# Tuning a minibinder against Branchiostoma acylphosphatase

The target was an acylphosphatase from Branchiostoma.

Target sequence: MRYKYVGGLSTLLLCLLMGLTASKDQPPEEQQCVAMPNLVSVEYEIHGNVQGVFFRAYTEEQASRLGLVGWVRNTRRGTVDGVVQGRREQVKQMKQWLEFTGSPMSRIERATFRNEKDISKLDFDRFKITY

Starting binder sequence: SEERAELKADIKELQAKMEKYRQKAAKYGNVDDYSAEDEHDDSPAGVKHRKYYRKFKEYGAEYQATLAELAEVEAALQ

The two are predicted to dock like this:
């Protein structure tokens, strides 16, 4: 108990328990659980009335607020698609926002998520609107 | 019930205001996004585009807060 961390399986178990507790009081990444992969990448495409309602601007704002990186664009199909990367919990929140919330006037009919995977490093330095 | 009905009426009014300012913004600039170039466009059209985008955001934030309040009221009613 005097150690901030111990090696091996004990560190993994402690990080899981502290992660559950710390998720309410402090961010898990400050617990230095470096042995656990915690970065995720996911591709998305949003169908519905999602163009002409500032959707890309709101997406960039939401991703930045959550500390996520990646990009978003309008497609010729009338959809909005992109990539988002970051910590698993924040990516989960972003997916929920993309599927159920969006910009105030958007009407999201369907969100598709593809190529969801764990990654070892971020591929982008910030979240950008692309064209 | 009375509180719920008032919130729903507010939501309808806010939707109308958001559409009004989206349409006004569309006269002067893009409504697909809002970029740093838009924020610094001081032409007469750029000034109006920025004004109406900011009004749209203002009413949009109010709308989202009102939706959250309605959800709380409805949850309390079970």
């Amino acid at each position: 108990m005097r150690y901030k961390y111990v090696g091996g399986l004990s560190t993994l178990l402690l990080c899981l328990l502290m992660g559950l507790t710390a998720s309410k009081d402090q961010p898990p990444e400050e617990q230095q659980c470096v042995a656990m992969p915690n970065l995720v990448s996911v591709e998305y495409e949003i169908h519905g009335n999602v163009q002409g309602v500032f959707f890309r601007a709101y997406t960039e704002e939401q991703a930045s607020r959550l500390g996520l990186v990646g990009w978003v664009r309008n497609t010729r199909r009338g959809t909005v698609d992109g990539v988002v990367q970051g910590r698993r919990e924040q990516v989960k929140q972003m997916k929920q926002w993309l599927e159920f919330t969006g910009s105030p006037m958007s009407r999201i009919e369907r969100a598709t998520f593809r190529n969801e995977k764990d990654i070892s490093k971020l591929d982008f330095d910030r979240f950008k609107i692309t064209y | 019930s009375e509180e719920r009905a008032e919130l729903k009426a507010d939501i309808k009014e806010l939707q109308a205001k958001m559409e009004k300012y989206r349409q006004k913004a569309a006269k002067y600039g893009n409504v697909d996004d809002y970029s740093a170039e838009d924020e610094h466009d001081d032409s007469p059209a750029g000034v109006k585009h920025r004004k109406y985008y900011r009004k749209f955001k203002e009413y949009g934030a109010e709308y989202q807060a009102t939706l959250a309040e309605l959800a709380e009221v409805e949850a309390a009613l079970q």

All structures and binding effects here are computed predictions, not experimental measurements.

## Design 1: arginine 22 to tyrosine, lysine 57 to arginine

The binder's Arg22, in helix 1, hydrogen-bonded to the target's Gly52 backbone and packed against Val53 and Met105. Binder Lys57, in helix 3, formed a salt bridge with target Glu61. Once both were mutated, the predicted interaction was severely undermined, with no reliable pose. Arginine kept the charge at 57, so the rigid ring at 22 was perhaps the likelier culprit, but the effects could not be separated.

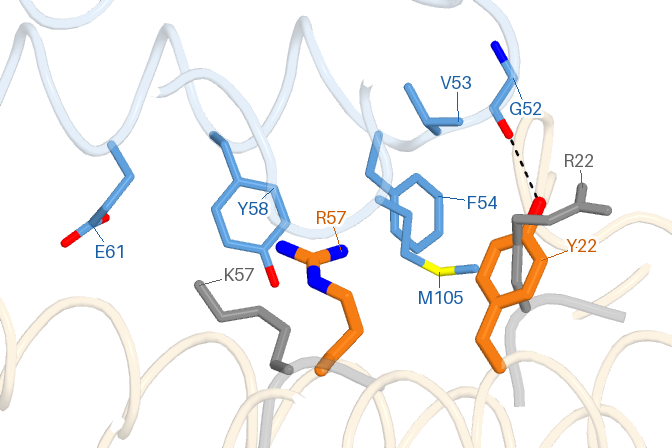
Arginine 22 to tyrosine and lysine 57 to arginine near target Gly52, Val53, Glu61 and Met105, with old side chains gray, new ones orange and target residues blue. Only one of the repeated predictions is pictured each time, with dashes for its possible hydrogen bonds; only those that persist from model to model count as bonds in the text.

## Design 2: tyrosine 53 to asparagine

Binder Tyr53, in helix 3, rested against the target's Phe54. The predicted outcome was a large loss of affinity, and the binder could not be placed with confidence. A short, polar asparagine probably could not cover that phenyl ring.

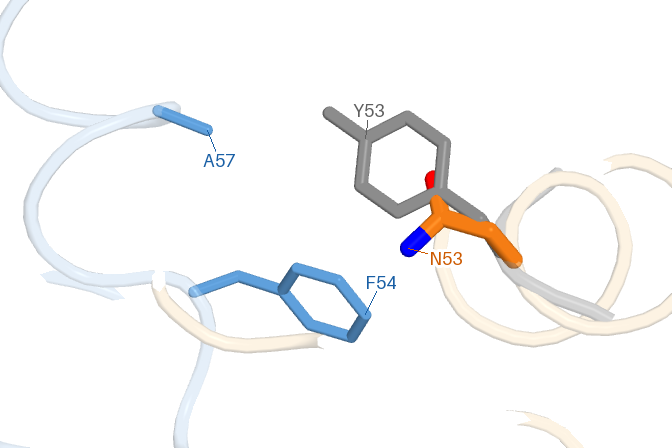
Tyrosine 53 to asparagine beside target Phe54 and Ala57.

## Design 3: glutamate 19 to alanine, alanine 25 to glutamine

In binder helix 1, Glu19 packed against target Met105, while Ala25 grazed target Phe54. The variant's modelled affinity was far lower than the baseline's, and its pose was uncertain. A long, polar glutamine may have fitted poorly beside Phe54, though the shortening at 19 could have contributed.

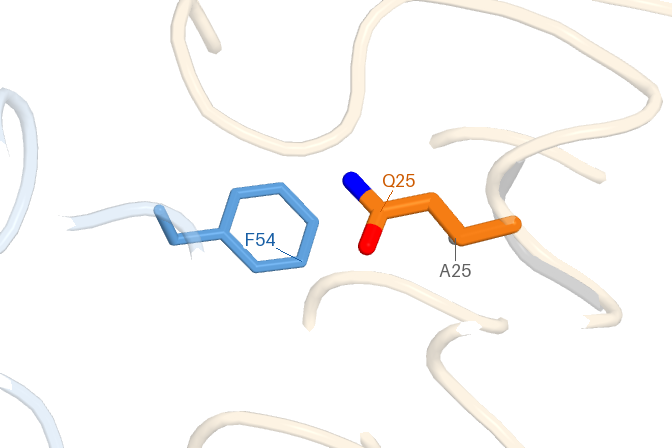
Alanine 25 to glutamine beside target Phe54.

## Design 4: tyrosine 53 to isoleucine, glycine 60 to valine

In binder helix 3, Tyr53 lay against target Phe54, and Gly60 only brushed target Pro104. Predicted affinity was badly compromised, and no dependable complex emerged. Isoleucine lacks a flat aromatic face, and valine may have crowded a spot where glycine allowed close approach. Either could have been responsible.

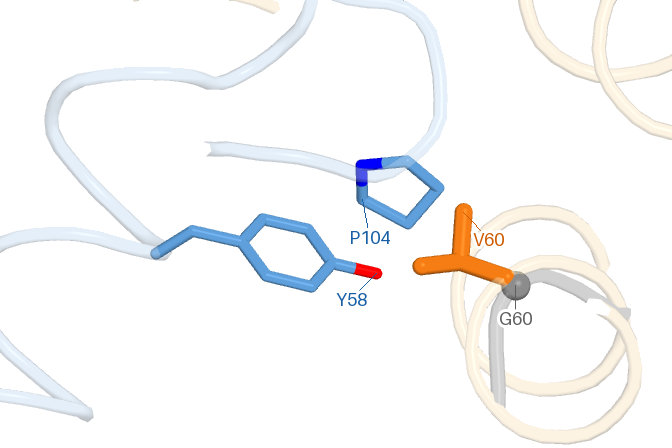
Glycine 60 to valine near target Tyr58 and Pro104.

## Design 5: methionine 18 to glutamine

Binder Met18, in helix 1, contacted the target's Pro104 and Met105. Checked in silico, the mutation looked like a downgrade. Glutamine reached only Met105, and binder Arg22 lost its hydrogen bond to target Gly52. This nonpolar patch probably suited a thioether better than an amide of similar length.

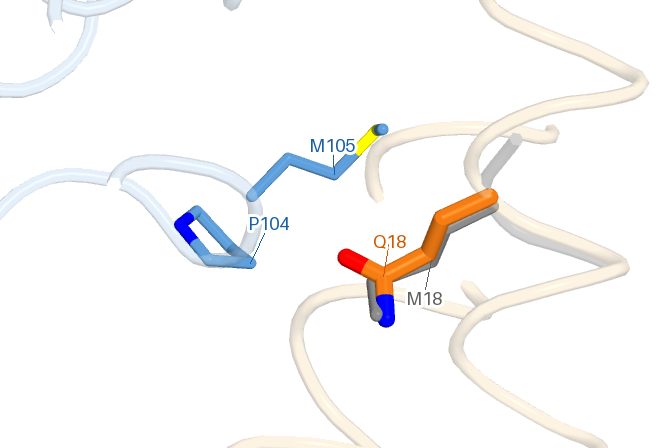
Methionine 18 to glutamine beside target Pro104 and Met105.

## Design 6: alanine 25 to valine

Binder Ala25 barely reached the target's Phe54. Once it became valine, the predicted interaction was strengthened, and this design became the baseline.

Val25 packed against Phe54, as did binder Arg22, and Asp32 in the binder's loop gained a hydrogen bond to the target's Val53 backbone. Some contacts slipped, including binder Met18 with target Pro104. The added methyl groups probably filled a gap beside the ring, outweighing those losses.

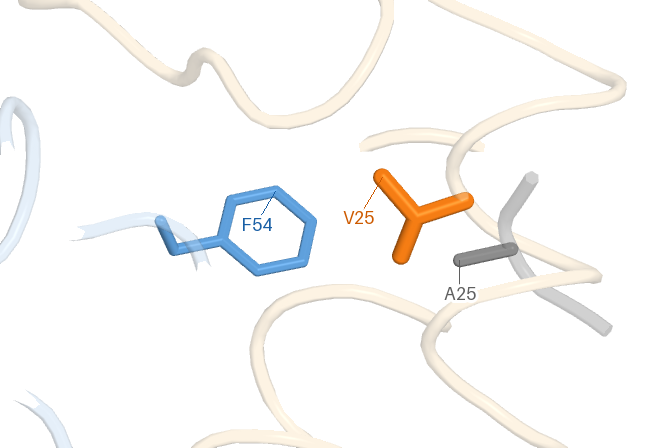
Alanine 25 to valine beside target Phe54.

## Design 7: alanine 36 to glutamine, lysine 57 to isoleucine

Binder Ala36, in helix 2, lightly touched target Glu60. Binder Lys57 lay along target Tyr58 and paired with Glu61. For these mutations, the prediction was a steep loss of affinity, without a trustworthy pose. Isoleucine cannot form a salt bridge, a plausible cause, although the glutamine was not tested alone.

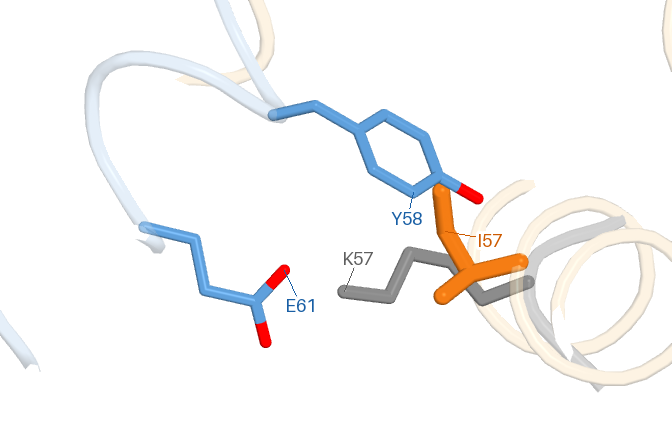
Lysine 57 to isoleucine near target Tyr58 and Glu61.

## Design 8: glutamine 64 to tryptophan

Binder Gln64, in helix 3, packed against the target's Pro104. The variant's computed affinity was higher than the baseline's, so the mutation was carried forward.

Trp64 kept Pro104 and also reached the target's Tyr58, Thr101 and Ser103. Proline rings sit well against aromatic faces, and the broad indole apparently covered surface that glutamine had left open.

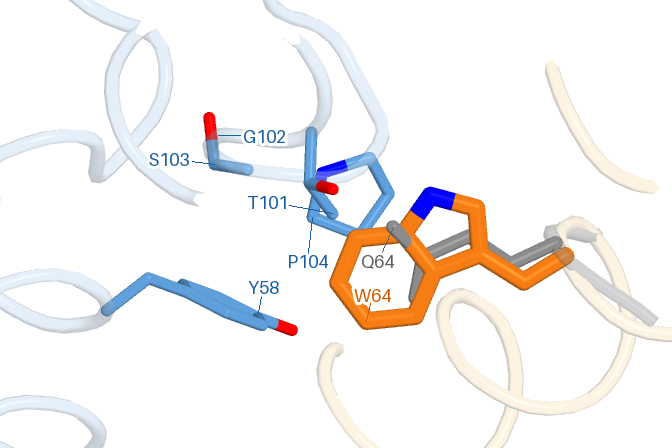
Glutamine 64 to tryptophan among target Tyr58, Thr101, Ser103 and Pro104.

## Design 9: phenylalanine 56 to arginine

Binder Phe56, in helix 3, nestled among the target's Phe54, Tyr58 and Met105. Predicted affinity was severely compromised, and no convincing pose was found. Replacing the ring with a charged group in this hydrophobic cluster probably disrupted the core of the interface.

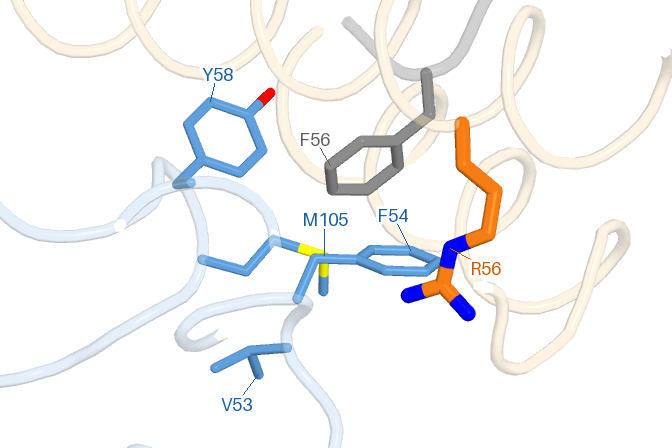
Phenylalanine 56 to arginine among target Val53, Phe54, Tyr58 and Met105.

## Design 10: tyrosine 34 to phenylalanine

Tyr34, in the binder's loop, skimmed the target's Phe54, Ala57, Glu60 and Ile129. In silico, removing its hydroxyl looked like a step down. Phenylalanine grazed only Ala57 and Glu60. Binder Asp32 stopped packing against target Gly52, yet the loop gained backbone hydrogen bonds, so the contacts did not clearly explain the result.

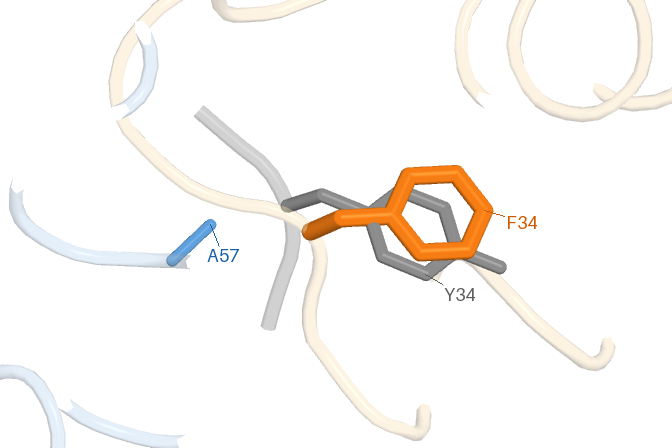
Tyrosine 34 to phenylalanine beside target Ala57.

## Design 11: lysine 17 to alanine, aspartate 38 to serine

Neither binder Lys17, in helix 1, nor Asp38, in helix 2, made lasting contact with the target. With both mutations made, the modelled interaction was strengthened, and both joined the baseline.

The new residues made no steady contact either. Binder Asp32 gained a hydrogen bond to the target's Phe54 backbone, while binder Asp33 lost its salt bridge with target Arg56. The benefit was presumably indirect, perhaps through the loop's position, and could not be assigned to either mutation.

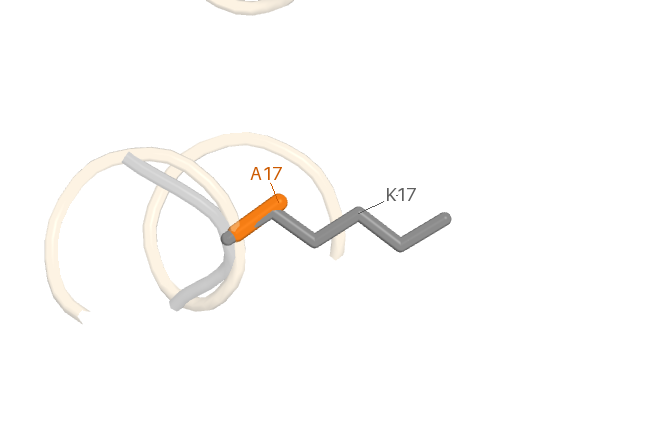
Lysine 17 to alanine, with no target residue close enough to be drawn.

## Design 12: tyrosine 53 to phenylalanine

Binder Tyr53 now packed against the target's Phe54 and Ala57. The predicted outcome was a loss of affinity. Phenylalanine kept Phe54 but traded Ala57 for Tyr58, and binder Asp32 lost its hydrogen bonds to the target's Val53 and Phe54 backbone. The ring seemed to preserve docking where asparagine had not, while the hydroxyl may have helped set its geometry.

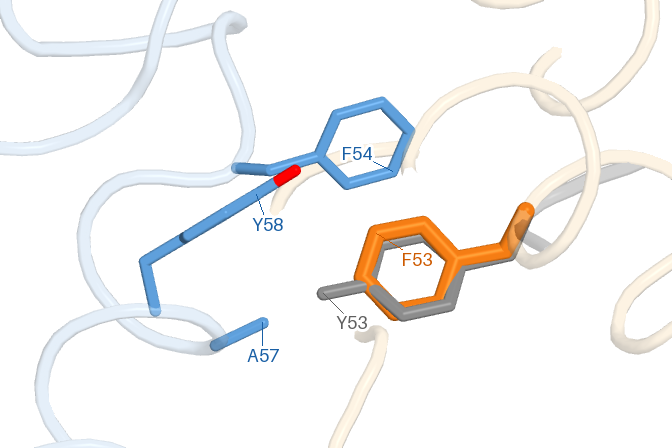
Tyrosine 53 to phenylalanine near target Phe54, Ala57 and Tyr58.

## Design 13: tryptophan 64 to histidine

Binder Trp64 spanned the target's Tyr58, Thr101, Ser103 and Pro104. The variant's predicted affinity was lower than the baseline's. Histidine, like the original glutamine, packed only against Pro104, suggesting that the indole's size mattered and that aromatic character alone was not enough.

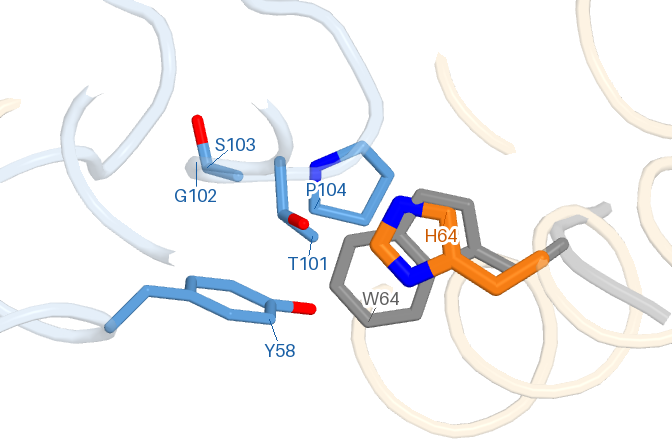
Tryptophan 64 to histidine near target Tyr58, Thr101, Ser103 and Pro104.

## Design 14: glutamate 19 to glutamine

Binder Glu19 by now made only glancing contact with target Met105. Computed affinity was essentially unaltered, and the baseline stayed as it was. Glutamine brushed Met105 in the same way, so the negative charge seemed to matter little.

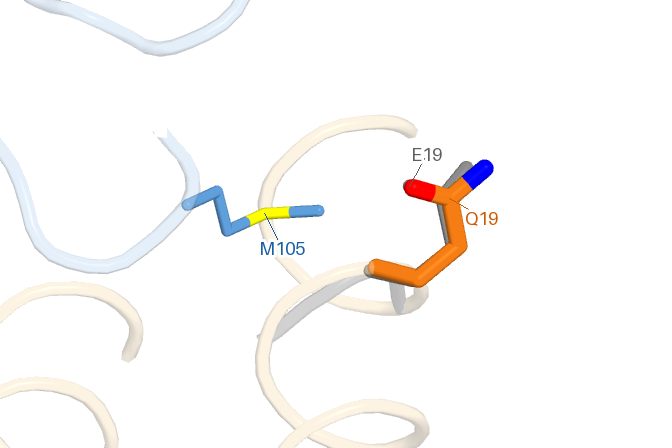
Glutamate 19 to glutamine beside target Met105.

## Design 15: arginine 22 to phenylalanine

Binder Arg22 lay against the target's Phe54 and Met105. Checked in silico, the mutation looked like a major downgrade.

Phenylalanine kept those contacts and added target Val53. However, binder Met18 lost target Met105, and binder Asp32 lost its hydrogen bonds to the Val53 and Phe54 backbone. A rigid ring may have displaced neighbours that the flexible arginine accommodated, which would also fit the tyrosine in design 1.

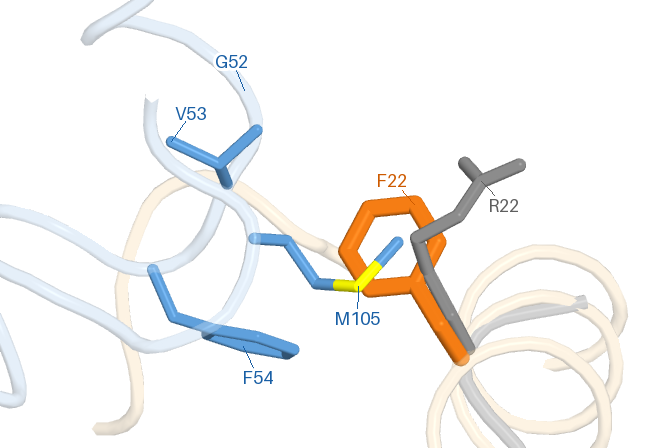
Arginine 22 to phenylalanine near target Gly52, Val53, Phe54 and Met105.

## Design 16: glutamate 19 to phenylalanine, serine 35 to aspartate

Binder Glu19 grazed target Met105, and Ser35, in the binder's loop, grazed target Glu60 and Ile129. Once both were mutated, the predicted interaction was weakened.

Phe19 still only brushed Met105. Asp35 hydrogen-bonded to target Tyr131, but the backbone of binder Ala36 lost its hydrogen bond to target Glu60. An added negative charge near Glu60 may have shifted the loop, though neither mutation was isolated.

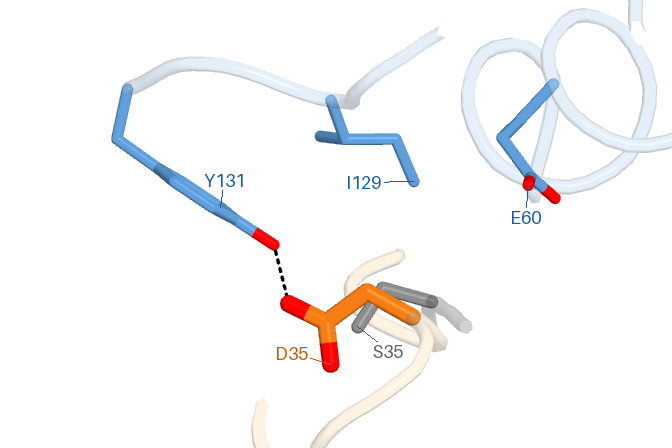
Serine 35 to aspartate near target Glu60, Ile129 and Tyr131.

## Design 17: serine 35 to methionine

Binder Ser35 sat at the fringe of the target's Glu60 and Ile129. The predicted result was a large loss of affinity. Methionine packed against Ile129, but binder Asp32 lost its hydrogen bonds to the target's Val53 and Phe54 backbone. As with aspartate, a larger side chain seemed to gain a local contact at the expense of the loop's fit.

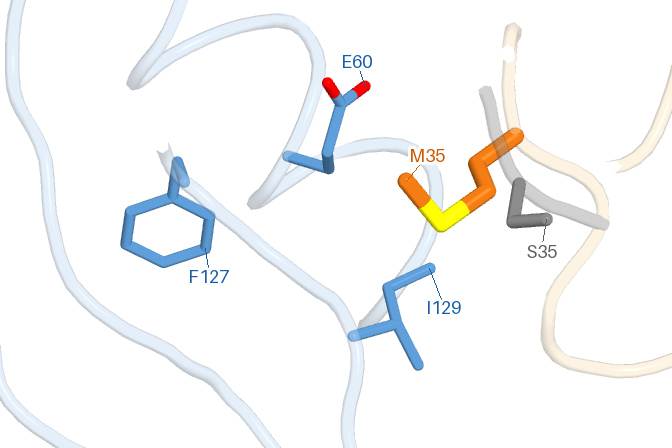
Serine 35 to methionine near target Glu60, Phe127 and Ile129.

## Design 18: valine 25 to alanine

Binder Val25 packed against the target's Phe54. The variant's modelled affinity fell below the baseline's. Alanine hardly reached the ring, and binder Asp32 again lost its hydrogen bonds to the Val53 and Phe54 backbone. This mirrored design 6 and suggested that valine also helped seat the loop.

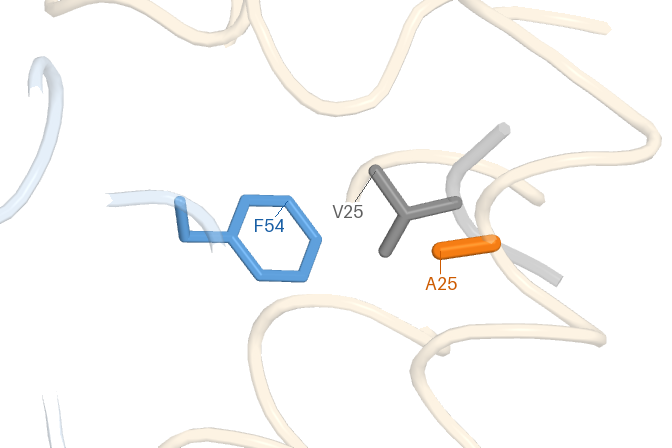
Valine 25 to alanine beside target Phe54.

## Design 19: lysine 57 to tyrosine

Binder Lys57 formed a salt bridge with the target's Glu61. Predicted affinity was heavily compromised, and the pose became unreliable. Losing the charge pair was the likely reason. Arginine, which keeps the charge, had been tried only alongside another mutation, so its suitability remained open.

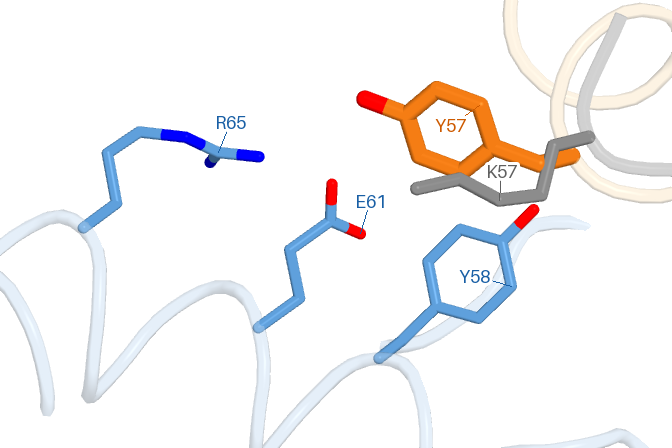
Lysine 57 to tyrosine near target Tyr58, Glu61 and Arg65.

## The final design and what the target wants

Design 11 was the best overall, with a confidently modelled interface and far better predicted binding than the start. It carried lysine 17 to alanine, alanine 25 to valine, aspartate 38 to serine and glutamine 64 to tryptophan.

Final binder sequence: SEERAELKADIKELQAAMEKYRQKVAKYGNVDDYSAESEHDDSPAGVKHRKYYRKFKEYGAEYWATLAELAEVEAALQ

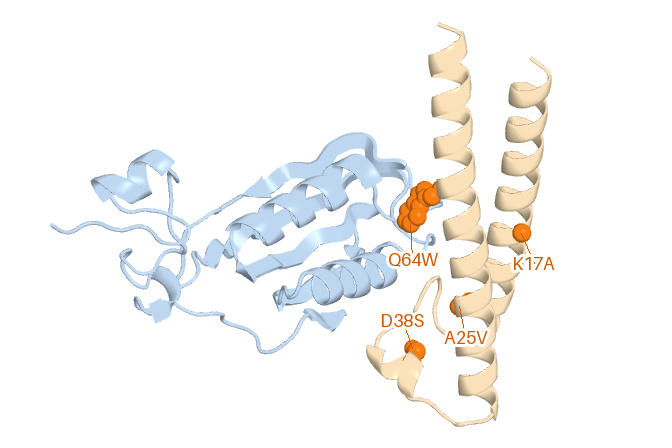
The final complex, with the target pale blue, the binder pale orange and side chains that differ from the start as orange spheres.

The predictions favored close hydrophobic cover of the target's Phe54, Tyr58, Pro104 and Met105. On the binder, that meant methionine at 18, flexible arginine at 22, compact valine at 25, tyrosine at 53, phenylalanine at 56 and a broad tryptophan at 64. Binder Tyr63, never varied, also packed against Pro104.

They also favored polar anchors: binder Lys57 paired with target Glu61, and binder Asp32 hydrogen-bonded to the target's backbone from Gly52 to Phe54. Asp32 was never mutated, but several weaker designs lost some of those bonds. Its loop did best with tyrosine at 34 and a small serine at 35, whereas position 19 tolerated glutamine.

The predictions argued against aromatic rings at binder position 22, bulk at 35, smaller residues at 25 or 64, neutral residues at 57, and the polar or charged replacements tried at 18, 53 and 56. A new contact was a poor bargain whenever it came with a loosened grip by Asp32.